User: The target is a Bacillales replication-relaxation protein, possibly just one domain, and the binder is a nanobody. How does the starting design sit?

Target: MRSKISRMERQEQILLSLERFNFLTRSHIQRLHRLGGDRNAQKVLRQMEAYLHSFREGYDTVYYLNKSGREMIGAKKQVKRTLQTTHNLMRVDFFFHMGCPPHWFNERKVEIGGKVCVIPDALFFKDKQYNFLEVDNRQTMAENKAKVHKYRKMFESGVFQNDKNFGYFPTLHIVTVNKSRMKRFREICDGLPFQVYLIDEIK

Starting design: EVQLVESGGGLVQAGGSLRLFCAASGFDISSYEMAWLRQAPGKRREWVALILGNVVIDYADSVKDRFTISRDNAKNTVSLQMNSLKPEDTAIYFCARIDPGGNILWGQGTQVTVSS

The two are predicted to dock like this:
């Protein structure tokens, strides 16, 4: 049973979610941790500023852990603002779109015969099945086609369909940035269990 | 009754090896995601290794290439082979069952101490 949460416990929960997702906006943190209105979310994050790096992106603020924040929770991975920041935020937007499934793993390796075949942006459980996520922000369509080919090889091998824990091939969810890419993904994913989403429609 | 019981912990010198076992009762491990986690003194519990089916096996970066998770469905056990142990690996090691809804069944843990 949940008791009344202390300021320190709330801060630790927020820091842990930042370790999990690398980057979160104020809006993401506000929703994920149920911080009420904008003023309270801003107040909570101001009280934590000693643990956080931040920068503006559009009308929102993006947060990630600084050294003190990592030390507070014993996190080892250092996150830096890079070209991958938008990719990470798109993944978080999809996580919310799926209803924040509790069984969600970022970048879990999928192996066949002891070799890594793919590293999905996420593996998650929803609607009584496992699912894959691939986020496309800046990849070439040739790179995207090569990645889908790896999923197709796994599908054709039957490795998931024949596994006791599965019995089906997980649905490949693809989040992309425009309708032209969405159309292209529908063509290259034909015959797979897949869904394609526009980031602007799921945010 | 449904439970997990860890064993195989102990004291070992740096560079040594240990093998941990997790005995499951009341359910079939082959039907679930199984994991090992650890908690060092003064630190939070952290993920070490997981196994889901024959296709999802993964490790924390800090233990990759040194630790191996495996399961024995006939004995209904999960094991963790730990090689090239370091003082930083000192912790209580917990076995966990993770159902698809995200609920976690924990064992009581087994202590591993690595001396330099």
């Amino acid at each position: 049973m949940r008791s009344k949460i202390s300021r320190m416990e709330r801060q630790e929960q927020i820091l842990l979610s930042l370790e999990r997702f690398n980057f979160l906006t104020r809006s993401h943190i506000q929703r994920l941790h149920r911080l009420g209105g904008d003023r309270n979310a801003q107040k909570v994050l101001r009280q934590m500023e000693a643990y956080l790096h931040s920068f503006r992106e559009g009308y929102d603020t993006v947060y990630y852990l600084n050294k003190s924040g990592r030390e507070m929770i014993g996190a080892k991975k250092q996150v830096k603002r890079t070209l991958q920041t938008t990719h990470n935020l798109m993944r978080v937007d999809f996580f919310f779109h799926m209803g924040c499934p509790p069984h969600w793993f970022n970048e879990r390796k999928v192996e066949i015969g002891g070799k890594v075949c793919v590293i999905p942006d996420a593996l998650f459980f929803k609607d009584k099945q496992y699912n894959f996520l691939e986020v496309d922000n800046r990849q070439t369509m040739a790179e995207n086609k090569a990645k889908v080919h790896k999923y197709r090889k796994m599908f054709e091998s039957g490795v998931f369909q024949n596994d006791k824990n599965f019995g089906y091939f997980p649905t490949l969810h693809i989040v992309t940035v425009n309708k032209s890419r969405m159309k292209r993904f529908r063509e290259i994913c034909d015959g797979l269990p897949f869904q394609v989403y526009l980031i602007d429609e799921i945010k | 009754e449904v439970q997990l019981v860890e064993s195989g912990g102990g004291l070992v010198q740096a560079g040594g090896s240990l093998r941990l076992f997790c005995a499951a009762s009341g359910f079939d491990i082959s039907s679930y995601e199984m994991a090992w986690l650890r908690q060092a003194p003064g630190k939070r519990r952290e993920w070490v290794a997981l196994i889901l089916g024959n296709v999802v096996i993964d490790y924390a970066d800090s233990v990759k290439d040194r630790f191996t998770i495996s399961r024995d469905n006939a004995k209904n056990t999960v094991s963790l082979q730990m090689n090239s142990l370091k003082p930083e690996d000192t912790a209580i090691y917990f076995c966990a069952r993770i159902d698809p809804g995200g609920n976690i069944l924990w064992g009581q843990g087994t202590q591993v101490t690595v001396s330099s």

Reply: Every pose and change in binding described here is a prediction, with no measurement behind it. With each chain numbered sequentially, the binder's CDR2 lies against target R108, K109, E111, L123, Y130 and the loop from V159 to F166. CDR1 reaches target H103, F105, K164 and N165, while CDR3 meets H103 and F125. The binder's framework R44 forms a salt bridge with target E19.

User: The first step is L52Y+D58N+I98V. Binder L52 rests on target Y130, N165 and F166, D58 pairs with K109 and touches R108, and I98 contacts H103. What happens?

Reply: This is predicted to be severely damaging, and the parent sequence stays. No reliable pose emerges. Crowding at 52 or losing the charge at 58 could be responsible, but the changes cannot be separated.

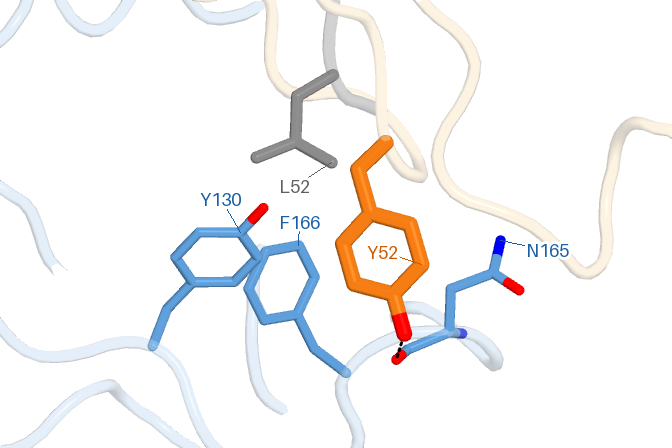
L52Y near target Y130, N165 and F166, with the old side chain gray, the new one orange and target residues blue. Dashes in these pictures mark polar contacts in a single prediction; the text follows the consensus of the predictions, so the two can differ.

User: What about V56I? This CDR2 valine sits against target L123.

Reply: The predicted effect is positive, so V56I enters the parent sequence. Isoleucine keeps L123 and also reaches target F166. Its extra carbon probably fills this hydrophobic patch more completely.

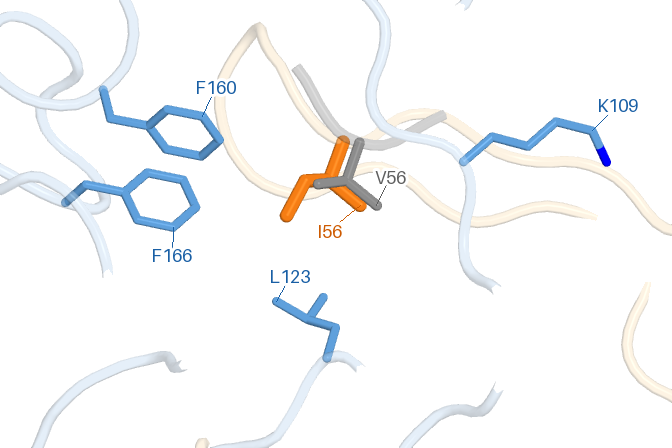
V56I with target K109, L123, F160 and F166.

User: And I104V, at a CDR3 position with no lasting target contact?

Reply: It is predicted to be tolerated, with essentially no difference, and the parent sequence keeps I104. Valine makes no lasting contact either, so the interface presumably has little to gain or lose.

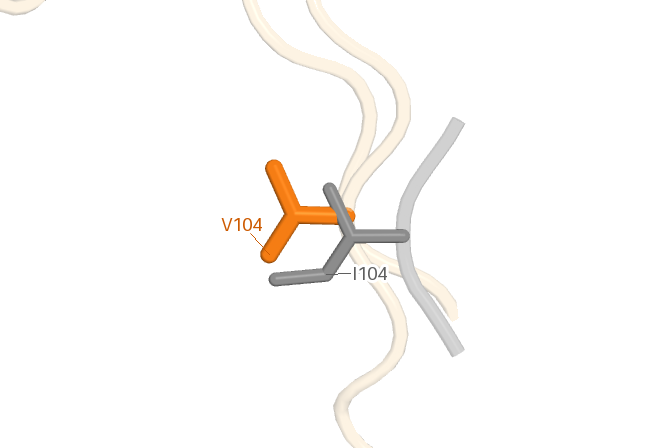
I104V, with no target residue near enough to draw.

User: How does P100V fare? The CDR3 proline leans on target F125.

Reply: Valine is predicted to be advantageous and is carried forward. It still contacts F125, and binder I56 now touches target V110. Replacing the rigid ring may let the loop settle better while keeping a nonpolar group against the phenylalanine.

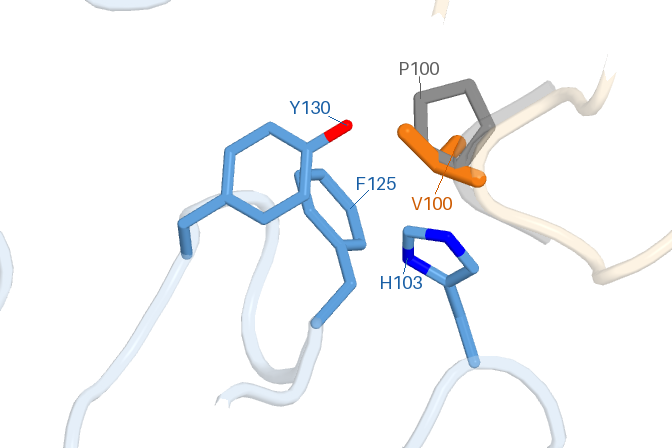
P100V with target H103, F125 and Y130.

User: Next is L50I+L52N+I57V, all in CDR2. L50 lies against target R108, L52 against Y130, N165 and F166, and I57 only grazes K109 and E111.

Reply: The predicted effect is strongly negative, and none is kept. I50 and V57 make much the same contacts as before. N52 hydrogen-bonds to Y130 and N165 but leaves F166. Binder S30 also loses its backbone bond to target N165, and I56 loses V110. Polar bonds may be a poor trade for leucine's packing, though this step does not isolate that.

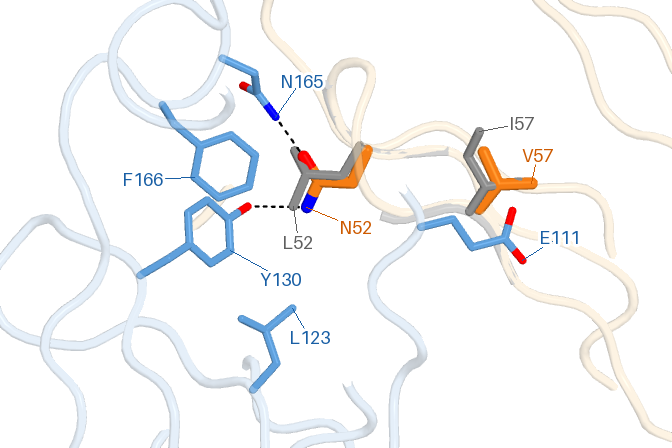
L52N+I57V with target E111, L123, Y130, N165 and F166.

User: What does G102W do? This CDR3 glycine just brushes target P102.

Reply: Tryptophan is predicted to be very damaging, so glycine stays in the parent sequence. The complex has no dependable pose. The large ring may simply not fit between the loop and the target.

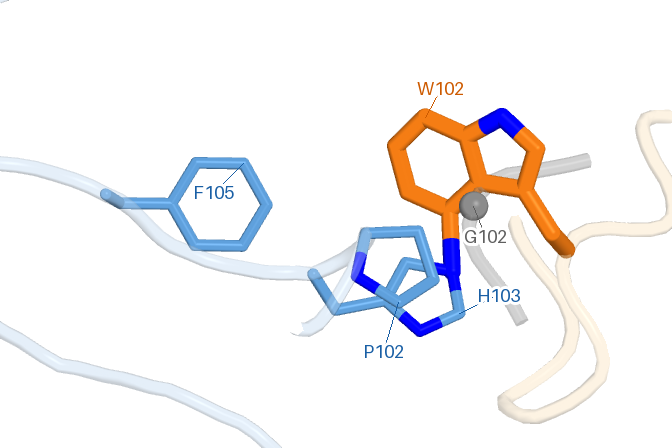
G102W with target P102, H103 and F105.

User: Consider V100P+G102N+N103R. Binder V100 contacts target F125, G102 skims P102, and N103 has no steady partner.

Reply: Together they have a negative predicted effect and are set aside. P100 still meets F125, N102 settles against target P102, and R103 finds no partner. Undoing the favorable P100V could explain the decline, leaving the value of the other changes open.

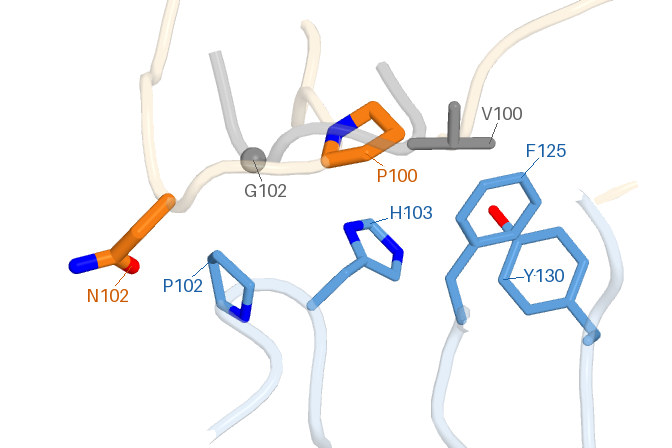
V100P+G102N with target P102, H103, F125 and Y130.

User: What about L50Y, where the binder's leucine touches target R108?

Reply: This change is predicted to be advantageous and joins the parent sequence. Tyrosine keeps R108, and binder I57 gains a backbone-to-backbone hydrogen bond with target K109, although I56 loses V110. An aromatic face suits arginine's flat, charged end, which may help seat CDR2.

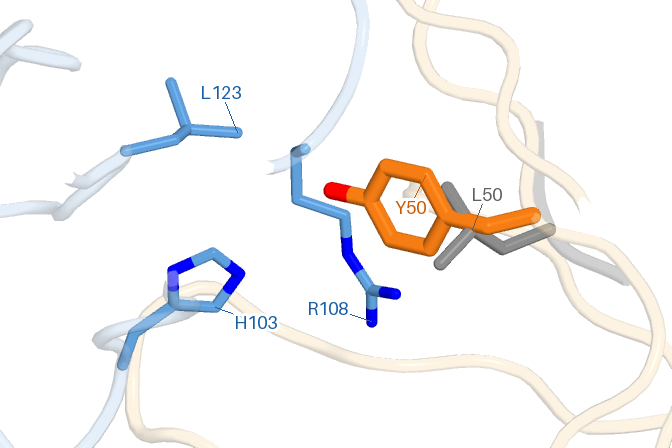
L50Y with target H103, R108 and L123.

User: Then D58V? The binder's aspartate lies against target R108 and K109, forming a salt bridge with the lysine.

Reply: The predicted effect is negative, so D58 remains. Valine touches K109 but loses the salt bridge and R108. Contacts shift elsewhere too: binder E33 gains a salt bridge to R108, while E46 loses one to target K76 and V55 loses its backbone bond with E111. An acid seems better suited to this spot beside the basic residues.

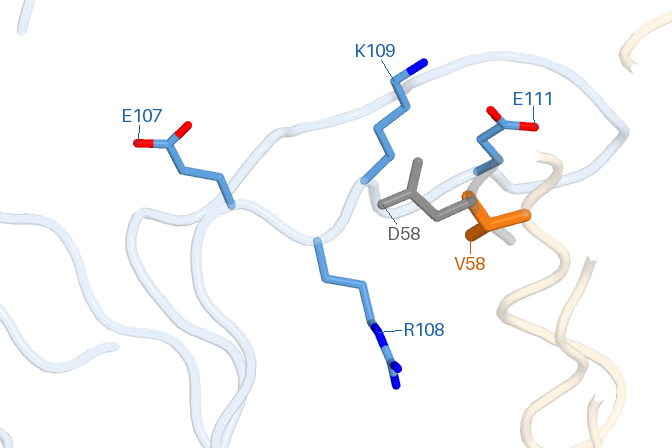
D58V with target E107, R108, K109 and E111.

User: How about S30W+E33N+G53H? In the parent sequence, S30 hydrogen-bonds to target K164 and N165, E33 does so to H103 and Y130, and G53 lightly touches D163 and N165.

Reply: The combination is predicted to be highly damaging and is dropped. No trustworthy pose is found. Large rings replacing small residues may crowd the target loop around N165, but no single change can be blamed.

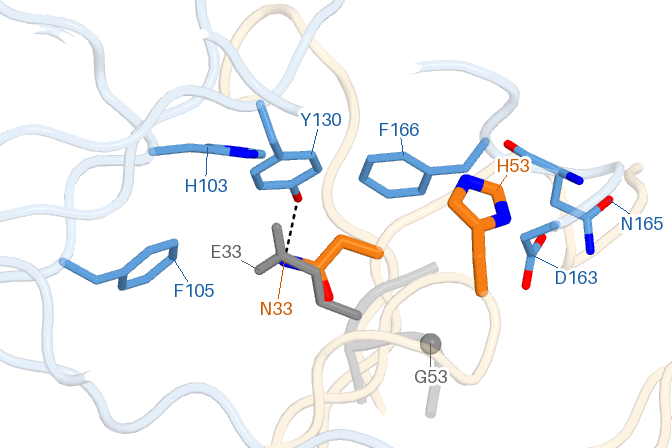
E33N+G53H with target H103, F105, Y130, D163, N165 and F166.

User: And L52F alone, replacing the leucine against target Y130, N165 and F166?

Reply: It is predicted to be damaging, and the parent sequence retains leucine. Phenylalanine touches the same residues. Binder N54 gains a hydrogen bond to target D163 and I56 reaches R108, but I57 loses its backbone bond with K109. The bulkier ring may nudge CDR2 out of position.

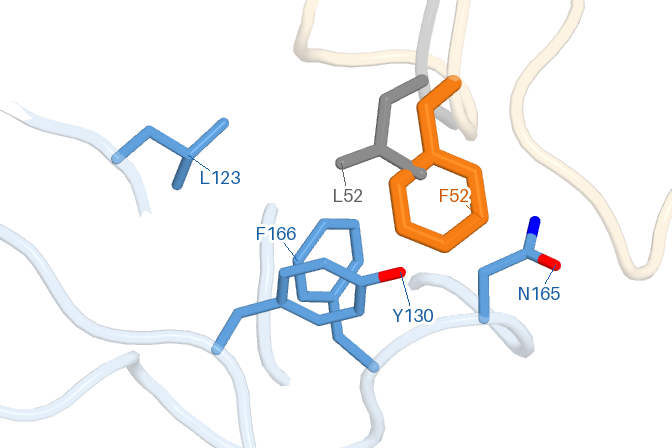
L52F with target L123, Y130, N165 and F166.

User: What happens with Y50E? The binder's tyrosine rests on target R108.

Reply: Here the predicted effect is strongly negative, so Y50 stays. Glutamate touches R108 and forms a salt bridge with it, yet the backbone bond between binder I57 and target K109 disappears. Broad packing apparently matters more here than charge pairing, which may not repay the cost of stripping water from an acid.

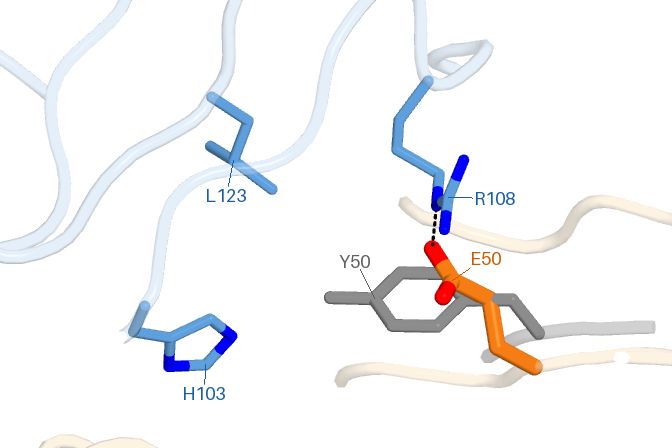
Y50E with target H103, R108 and L123.

User: Take E33S+G101E+G102N. Binder E33 hydrogen-bonds to target H103 and Y130. Both glycines graze target P102, and G102 also brushes H103.

Reply: The set is predicted to be advantageous, and all of it enters the parent sequence. S33 only skims H103 and Y130, and E101 hardly touches P102. N102 lies against P102 and hydrogen-bonds to its backbone. Binder Y50 gains target F105, and D99 makes a backbone bond to H103. The smaller serine may make room while asparagine anchors CDR3, but the credit belongs to the group.

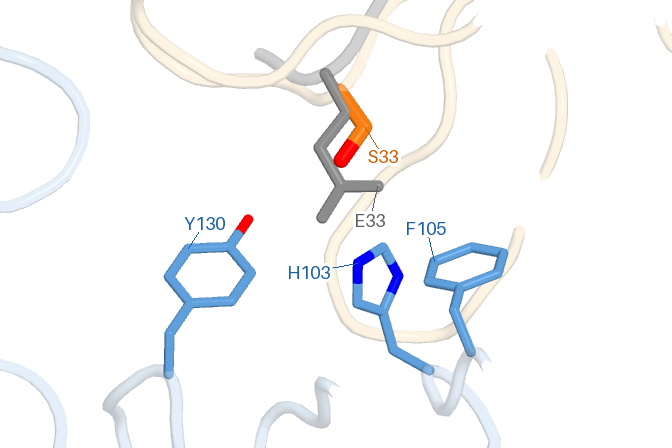
E33S with target H103, F105 and Y130.

User: What about I56K? The binder's isoleucine now nestles among target V110, L123 and F160.

Reply: Lysine is predicted to be severely damaging and is not adopted. No credible pose results, probably because a charge is costly to bury in the hydrophobic patch that accepts valine and favors isoleucine.

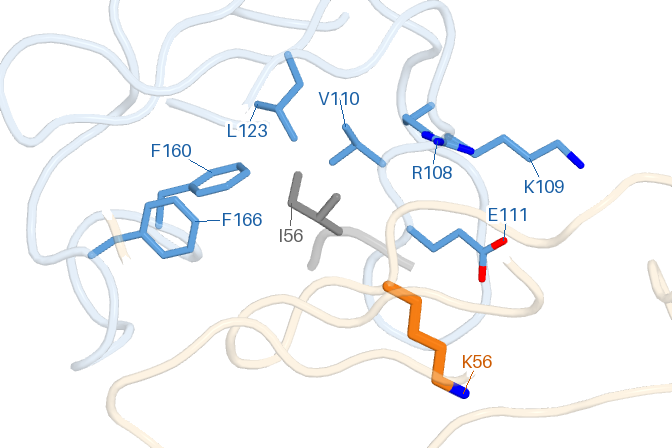
I56K with nearby target residues, including V110, L123, F160 and F166.

User: And I57Y+Y59N+I98M? Binder I57 shares a backbone bond with target K109 and contacts E111. Y59 grazes E111, and I98 grazes H103 and F105.

Reply: The predicted effect is strongly negative, leaving the parent sequence unchanged. Y57 keeps its contacts and adds a hydrogen bond to E111, N59 brushes K109, and M98 remains marginal. These contacts do not explain the loss.

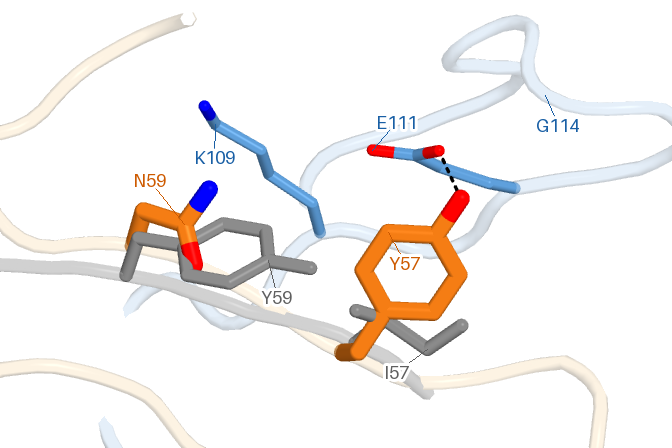
I57Y+Y59N with target K109, E111 and G114.

User: Which design is best overall?

Reply: It carries E33S+L50Y+V56I+P100V+G101E+G102N. It is predicted to bind far better than the start, and its modelled interface is confident.

Final design: EVQLVESGGGLVQAGGSLRLFCAASGFDISSYSMAWLRQAPGKRREWVAYILGNVIIDYADSVKDRFTISRDNAKNTVSLQMNSLKPEDTAIYFCARIDVENNILWGQGTQVTVSS

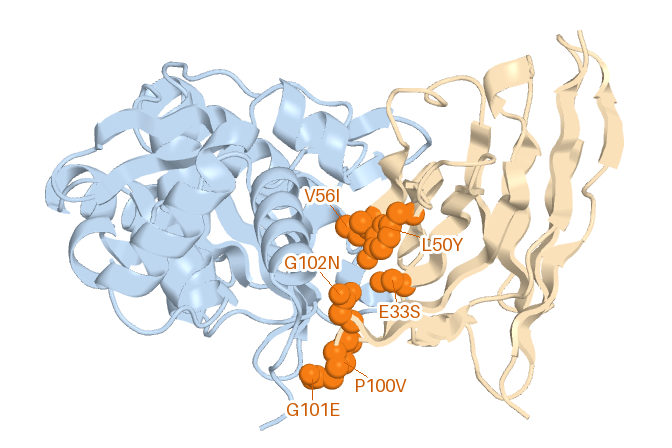
The final complex, with the target pale blue, the binder pale orange and side chains that differ from the start as orange spheres.

User: What does this target want from a binder?

Reply: The predictions favor an interface carried by CDR2, with binder V55 and I57 pairing their backbones with target E111 and K109. They favor tyrosine at binder position 50 against target R108 and F105, leucine at 52 against Y130, N165 and F166, isoleucine at 56 against V110, L123 and F160, and an acid at 58 beside K109.

In CDR3, they prefer valine to proline at 100, against target F125. S33, E101 and N102 are supported only as a set. Binder S30, G53 and N54 hold the target loop around N165, and framework R44 and E46 add salt bridges to target E19 and K76, though none is tested alone.

The predictions argue against charged replacements for Y50 or I56, phenylalanine at 52, valine at 58 and tryptophan at 102. A new hydrogen bond or salt bridge is no assurance of a predicted gain, especially when it comes at the expense of well-fitted packing.